A minibinder against a Bacteroidota histidine kinase

The starting design was an 81-residue minibinder that laid three helices against a largely helical surface of a histidine kinase from Bacteroidota. All the structures and binding outcomes here were estimated by computation, and none was measured.

The target sequence, possibly a single domain of the kinase, was: MNEKPNLDYIQKISGGDQAFEEKLLAVIRKEIVVEIDEYQENMKELLLDKASENIHKLKHKISILGLEKGYKIAVEFEEELKRGDFCHKEQFDEILKNILTFINES

The starting binder was: PRRRRREEEEEEREEEDEAMAARLPEYLTQMQRAAAEARRRGAGAGPSRSASLKAQQLLDRNPPRIFDRLLELLVRRMRQQ

In silico complex, binder last:
């Protein structure tokens, strides 16, 4: 995966309004940590329908953080889990790791 | 009955939350337009302060369902129009 999380789209939709950008990012950061934790717990318990729901919400945050290839992987993985397939699990988990690194670096 | 009134109030709140969520793209459009005007004219006009405050207030309500819906709408427009 060559792309990196970034704030380009958030800056574009805000028209450069830093106060809105900071508030939006703060909400994303808070919610994405909870959703990742829930995804991981649901995968551990093999509650695949619930994990798919977590991915549904996560993919929108993946997209808004500028991860276009990551969004496509998330969409495929969401559907795979509904069938019990794990083909893209490692790629998706790597995307989440990169996002966690990004939000922890402030 | 008063217990049914509580269910009706909950339903009304959900409708209000969806209506508020639908306004975020409008506020962002106003902010983008104001920013474009400022670039065209130079330093004089900044982003719309009123639209920015309304967008921030919408995020402050922060029920998870509203925010997920907002992101879905924004991502859908970005990817599929």
């Amino acid at each position: 995966m060559n792309e990196k999380p970034n704030l380009d789209y958030i800056q574009k939709i805000s028209g450069g309004d830093q106060a809105f950008e900071e508030k939006l990012l703060a909400v994303i950061r808070k919610e994405i940590v909870v959703e990742i934790d829930e995804y991981q717990e649901n995968m551990k318990e093999l509650l695949l329908d619930k994990a798919s729901e977590n991915i549904h919400k996560l993919k929108h945050k993946i997209s808004i953080l500028g991860l276009e290839k990551g969004y496509k992987i998330a969409v495929e993985f969401e559907e795979e889990l509904k069938r019990g397939d794990f083909c893209h699990k490692e790629q998706f988990d790597e995307i989440l790791k990169n996002i966690l690194t990004f939000i922890n670096e402030s | 009955p008063r217990r049914r009134r509580r269910e009706e109030e909950e339903e009304e709140r959900e409708e209000e939350d969806e209506a508020m969520a639908a306004r975020l793209p409008e506020y962002l459009t106003q902010m983008q337009r104001a920013a474009a005007e400022a670039r065209r004219r130079g330093a004089g006009a900044g982003p719309s302060r009123s639209a920015s405050l309304k967008a921030q207030q919408l995020l402050d309500r922060n029920p998870p369902r509203i925010f997920d819906r907002l992101l879905e709408l924004l991502v859908r427009r970005m990817r599929q129009q």

The binder's first helix lay along target Ile13 and Phe20, with binder Gln32 reaching the backbone nearby. Its second helix also covered Phe20 and made polar contacts with target Asp17 and Lys23. Its third ran from a hydrophobic patch around target Val27, past Lys57, His60 and Lys61, to Ser63 and Glu68. Each mutant was built on the best design up to that point, which I'll call the working design, and compared with it.

We begin with Leu59Phe, which the prediction marked as probably a neutral change. In the second helix, leucine had rested against target Phe20, Lys23 and Leu24, and phenylalanine met the same residues. Other hydrophobic contacts came and went across the interface. There seemed to be room for a ring but no net benefit, so leucine stayed.

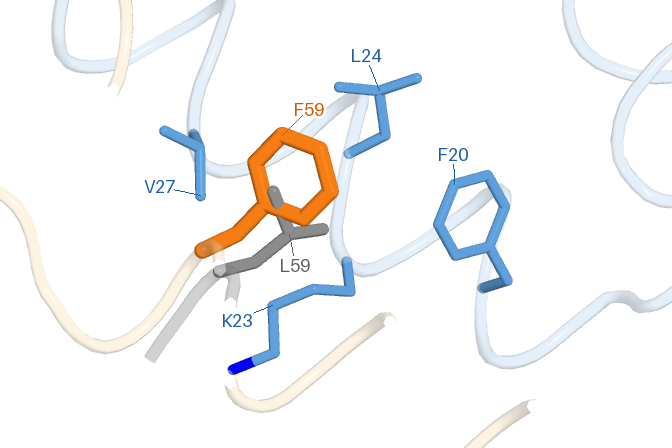
Leu59Phe beside target Phe20, Lys23, Leu24 and Val27, with the old side chain gray, the new one orange and target residues blue. In every panel, a dashed line is a polar contact in that particular model; only those that persist from model to model count as bonds in the text.

The combination of Leu28Tyr, Gln32Thr and Gln56Leu was predicted to be very unfavorable for binding. Binder Leu28 had covered target Ile13 and Phe20, Gln32 had hydrogen-bonded to the backbone of target Lys12, and Gln56 had lain against target Ala19, Phe20 and Lys23. The mutant could not be placed reliably on the target, and it was dropped with no way to apportion the blame.

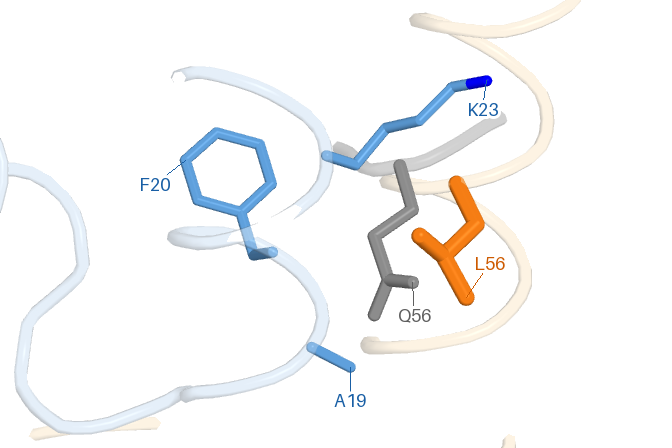
Gln56Leu with target Ala19, Phe20 and Lys23.

The binder with Gly46Val was expected to outbind the working design. Neither residue at this loop position made lasting contact with the target. Nearby, however, binder Arg49 gained a salt bridge to target Asp17, while binder Gln32 picked up a hydrogen bond to the backbone of target Ile13. Valine allows fewer backbone conformations than glycine, so it may have steadied the loop. It was carried forward.

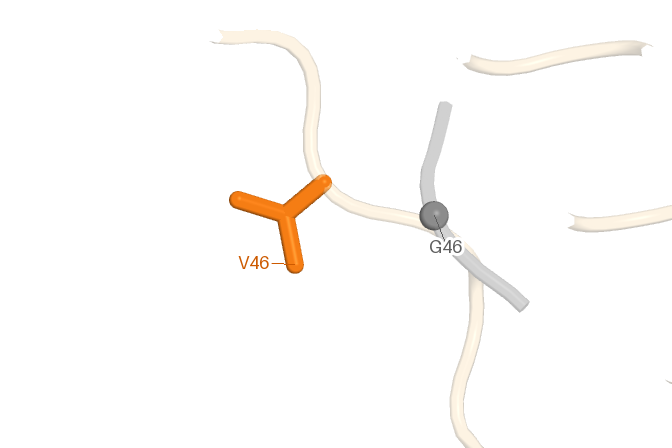
Gly46Val, with no target residue near enough to draw.

With Gln32Met, the modelled interaction with the target was strongly disfavored. This first-helix glutamine had leaned on target Ile13 and hydrogen-bonded to its backbone, whereas the mutant had no trustworthy placement. Methionine has a similar length but lacks the amide, which suggested that the hydrogen bond mattered. Glutamine stayed.

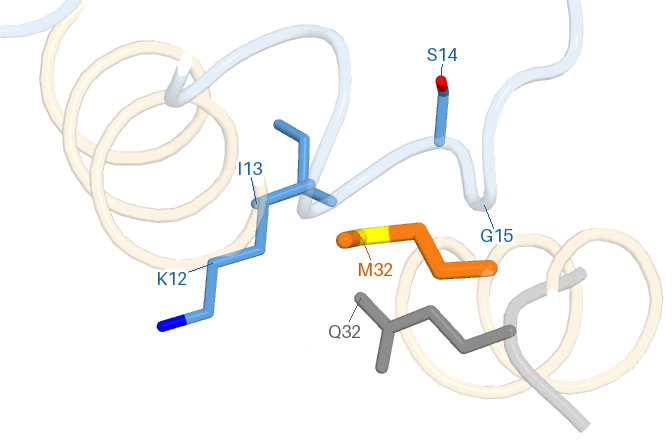
Gln32Met laid onto the earlier design's pose, beside target Lys12, Ile13, Ser14 and Gly15.

For Arg49Tyr, the computed verdict was detrimental. The loop arginine had paired with target Asp17, and tyrosine found no stable partner. Losing a positive charge opposite that carboxylate was the likely cost, and arginine was retained.

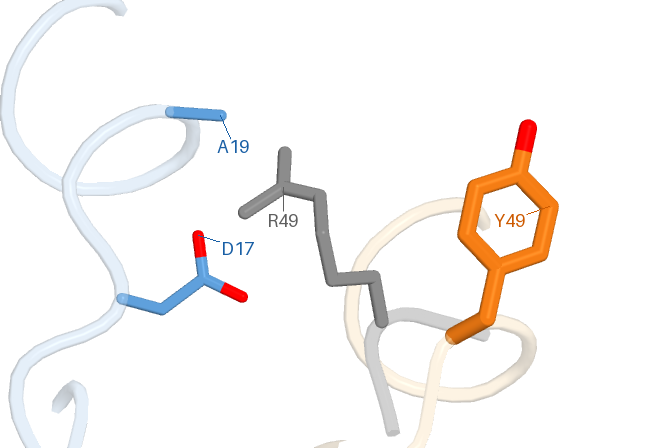
Arg49Tyr with target Asp17 and Ala19.

Met78Lys, by the prediction, probably made a better binder. Near the end of the third helix, methionine had touched target Tyr9 and Ser63. Lysine kept the Tyr9 contact, hydrogen-bonded to the Ser63 backbone and formed a salt bridge with target Glu68. Binder Val75 also settled against target Ile64. Lysine plausibly suited the site because its hydrocarbon stem could still pack while its charged tip found polar partners. It joined the working design.

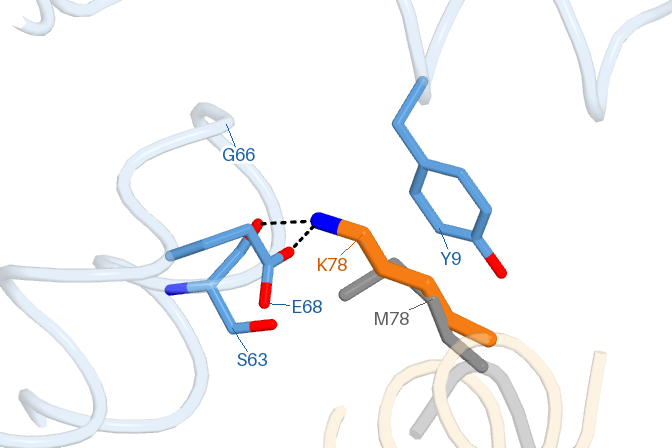
Met78Lys among target Tyr9, Ser63, Gly66 and Glu68.

Leu24Tyr, in the binder's first helix, was computed to be highly unfavorable for binding. Both side chains contacted target Phe20, but with tyrosine present, binder Leu28 came away from target Ile13. The bulkier ring may have disturbed the helix's seating. That contact had also vanished harmlessly with Leu59Phe, though, so the contacts did not explain the size of the loss. Leucine was kept.

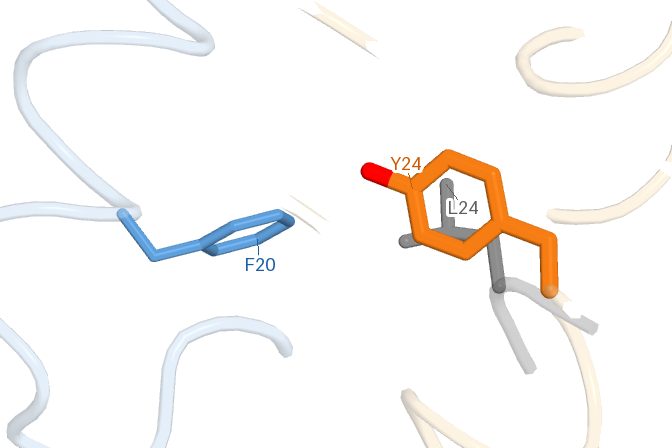
Leu24Tyr next to target Phe20.

The binder with Ile66Ala roughly matched the working design in predicted binding. Neither side chain at this third-helix position engaged the target consistently, which probably explains why trimming it mattered so little. The mutation was not adopted.

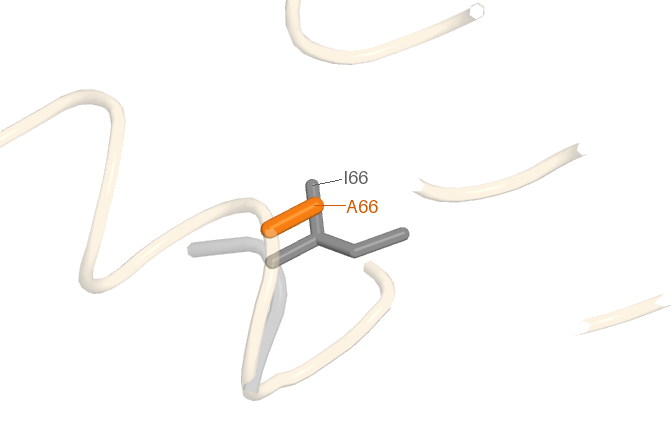
Ile66Ala, with no target residue within drawing distance.

With Pro64Asn, Asp68Glu and Glu72Asn together, the interaction was predicted to be about as strong as before. In the third helix, Pro64 had only grazed target Glu31, whereas Asn64 met target Lys57 and hydrogen-bonded to Lys61. Binder residue 68 moved from target Lys57 to His60, and residue 72 gave up His60. The whole binder shifted, adding contacts around its Phe67 and shedding some along its first helix. Gains and losses may have cancelled, and none of these mutations was kept.

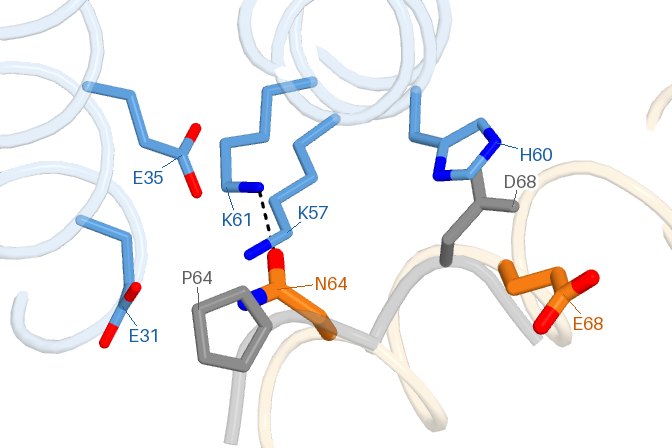
Asp68Glu and Pro64Asn near target Glu31, Lys57, His60 and Lys61, with the old binder laid onto the new pose.

Gln32Met was then tried with Lys78 in place, and the computed verdict was severely detrimental. Methionine only brushed target Tyr9 and Ile13, and the backbone hydrogen bond was gone. Binder Leu24, Leu28 and Met31 also lost contacts, as though glutamine had been pinning down the first helix. A new hydrogen bond from binder Asn62 to target Glu31 evidently did not compensate, and the mutant was set aside.

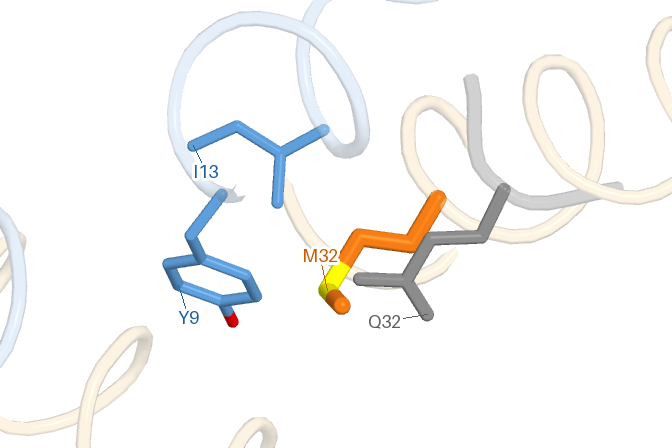
Gln32Met near target Tyr9 and Ile13, with the old binder superimposed on the new pose.

Lys78Gln was probably a neutral change, according to the prediction. Glutamine gave up the salt bridge to target Glu68 but stayed against Tyr9 and kept the hydrogen bond to the Ser63 backbone. It also bonded to the Ser63 side chain, as did binder Arg79. Hydrogen bonding could apparently stand in for charge here. With no clear gain, Lys78 remained.

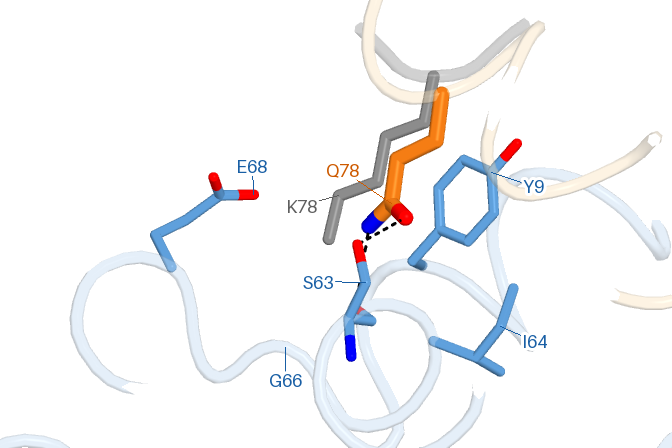
Lys78Gln among target Tyr9, Ser63, Ile64, Gly66 and Glu68.

The set of Leu28Val, Pro64Ser and Asp68Asn was predicted to be favorable for binding. The smaller Val28 held on to target Ile13 but no longer reached Phe20. Ser64 hydrogen-bonded to target Glu31, which proline had scarcely touched. Asn68 stayed against target Lys57 and added a hydrogen bond to Lys61. Meanwhile, binder Gln32 switched its backbone partner from target Ile13 back to Lys12.

In the starting design, binder Asp68 had sat close to target Glu31, so removing its charge may have eased some repulsion. No mutant separated the three mutations, however, and they were carried forward with the credit shared.

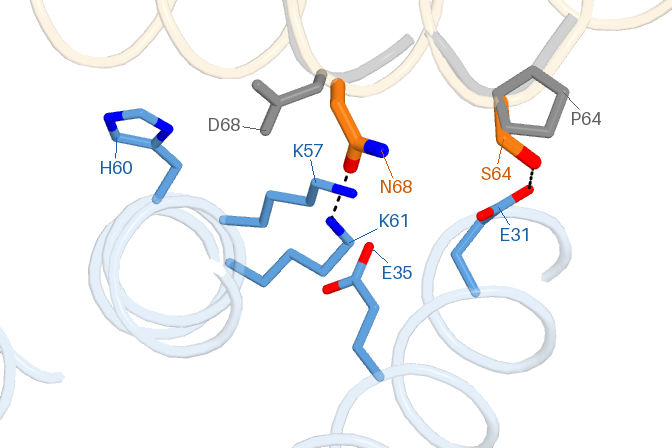
Asp68Asn and Pro64Ser with target Glu31, Glu35, Lys57, His60 and Lys61.

The binder with Gln56Glu was expected to underperform the working design. Glutamine, in the second helix, had lain across target Ala19, Phe20 and Lys23. Glutamate kept the latter two and hydrogen-bonded to the Phe20 backbone, but it put a negative charge near target Asp17. Repulsion probably outweighed the new bond, and glutamine stayed.

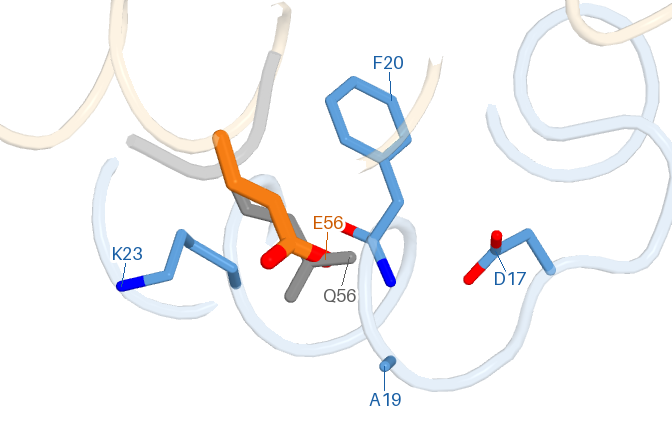
Gln56Glu beside target Asp17, Ala19, Phe20 and Lys23.

When Gln32Met was introduced into this newer working design, the modelled interaction was heavily disfavored. Methionine still lay against target Ile13, but the hydrogen bond to the Lys12 backbone disappeared. Binder Leu24 and Val28 lost their contacts, and Arg49 lost its salt bridge to target Asp17. Across all three backgrounds, a hydrophobic side chain seemed unable to replace the amide, and Gln32 was retained.

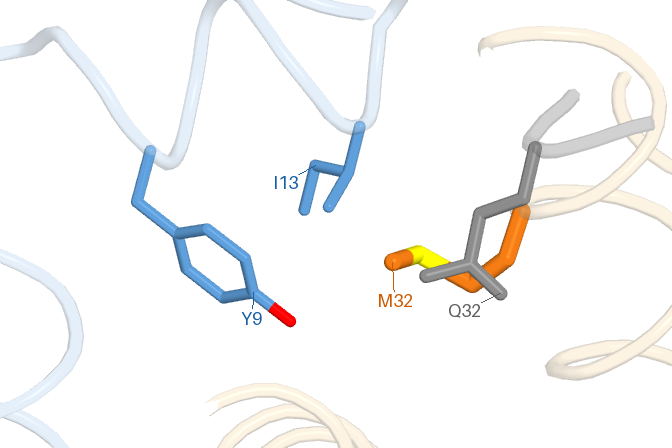
Gln32Met with target Tyr9 and Ile13, the old binder overlaid on the new pose.

For Arg49Lys, Ser52Asp and Leu71Ile together, the predicted effect was sharply detrimental. Binder Arg49 and Ser52 had both held target Asp17, by a salt bridge and a hydrogen bond respectively, while Leu71 had rested on target Lys61. No dependable bound arrangement emerged for the mutant, and it was discarded. An aspartate facing Asp17 was a natural suspect, but its effect was never isolated.

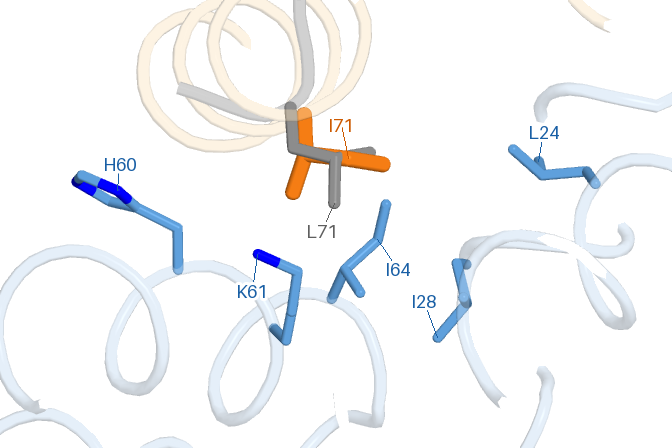
Leu71Ile among target Leu24, Ile28, His60, Lys61 and Ile64.

Arg79Lys, as modelled, probably made a worse binder. By this stage the third-helix arginine simply lay against target Tyr71. Lysine kept that contact and added a salt bridge to target Glu68, so the contacts did not account for the decline. Arginine's flat guanidinium group may have suited the aromatic ring better, and it stayed.

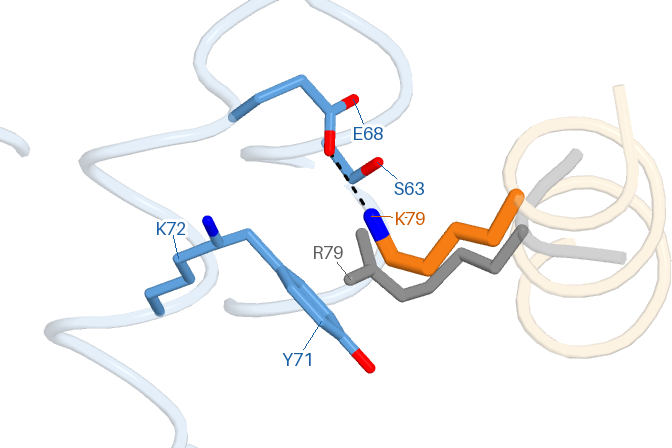
Arg79Lys beside target Ser63, Glu68, Tyr71 and Lys72.

Combining Glu72Ser, Val75Pro and Gln81Asn was computed to be unfavorable for binding. Binder Glu72 had touched target His60, and Val75 had nestled among target His60, Ser63, Ile64 and Tyr71. Neither replacement held a lasting contact, while residue 81 only skimmed the target before and after. The binder also shifted. Proline tends to disrupt a helix and may have done so here, although it was not tested alone. The mutant was not kept.

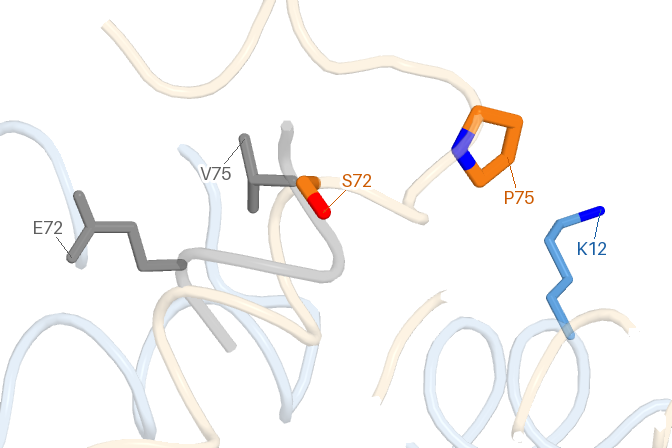
Val75Pro and Glu72Ser, with target Lys12 drawn and the old binder laid onto the new pose.

The binder with Met31Leu was predicted to fall far short of the working design. In the first helix, methionine had contacted target Phe20, and leucine touched Ser14 and Asp17 as well. Around it, however, binder Gln32 lost its backbone hydrogen bond, Leu24 left target Phe20, and Ala35 left target Gly15. The branched side chain may have made room for itself at its neighbors' expense. Methionine stayed.

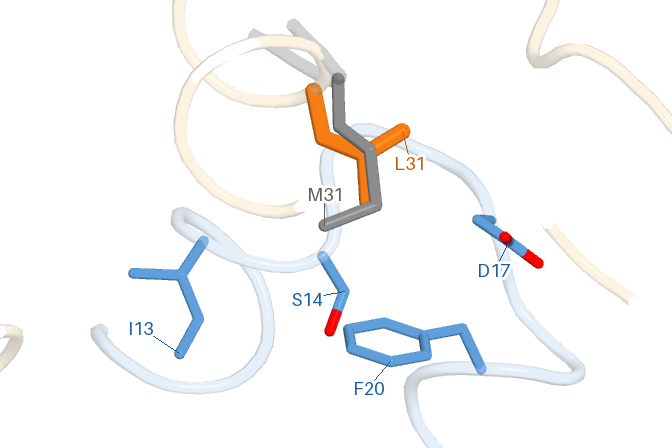
Met31Leu with target Ile13, Ser14, Asp17 and Phe20.

The best design overall therefore carried Leu28Val, Gly46Val, Pro64Ser, Asp68Asn and Met78Lys. It was predicted to bind far better than the starting design, and its interface was modelled with confidence.

Its sequence was: PRRRRREEEEEEREEEDEAMAARLPEYVTQMQRAAAEARRRGAGAVPSRSASLKAQQLLDRNPSRIFNRLLELLVRRKRQQ

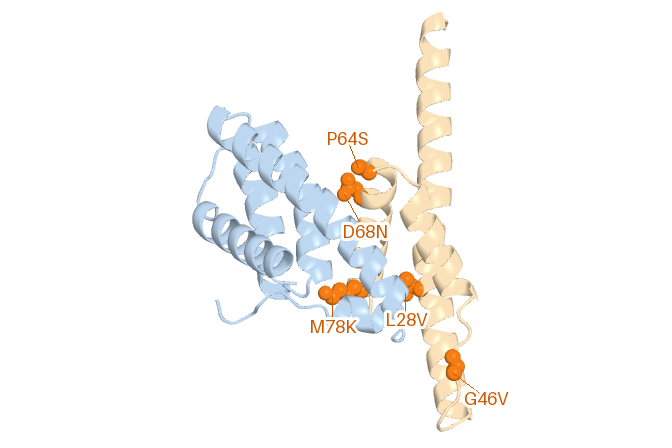
The whole final complex, with the target pale blue, the binder pale orange and the side chains that differ from the start as orange spheres.

So what did this target want from a binder? Along the first helix, the predictions favored a glutamine at 32 bonded to the target backbone, with Leu24, Val28 and a flexible Met31 covering target Ile13 and Phe20. In the second helix, position 59 accepted either leucine or phenylalanine. Around target Asp17, the favored arrangement was a positive Arg49, a hydrogen-bonding Ser52 and a neutral Gln56, perhaps supported by Val46 in the loop.

Along the third helix, binder Phe67, Leu71, Leu74 and Val75 supplied hydrophobic packing. The predictions favored neutral, polar Ser64 and Asn68 opposite target Glu31 and Lys61, at least in company with Val28. They also favored a long polar side chain at 78, either lysine or glutamine, reaching target Ser63, and arginine at 79 against target Tyr71.

They argued against methionine at 32, tyrosine at 24 or 49, leucine at 31 and negative charge near target Asp17, and less certainly against proline at 75. An added contact at the mutated residue was no guarantee of better predicted binding, especially when the first helix lost its hold on the target backbone.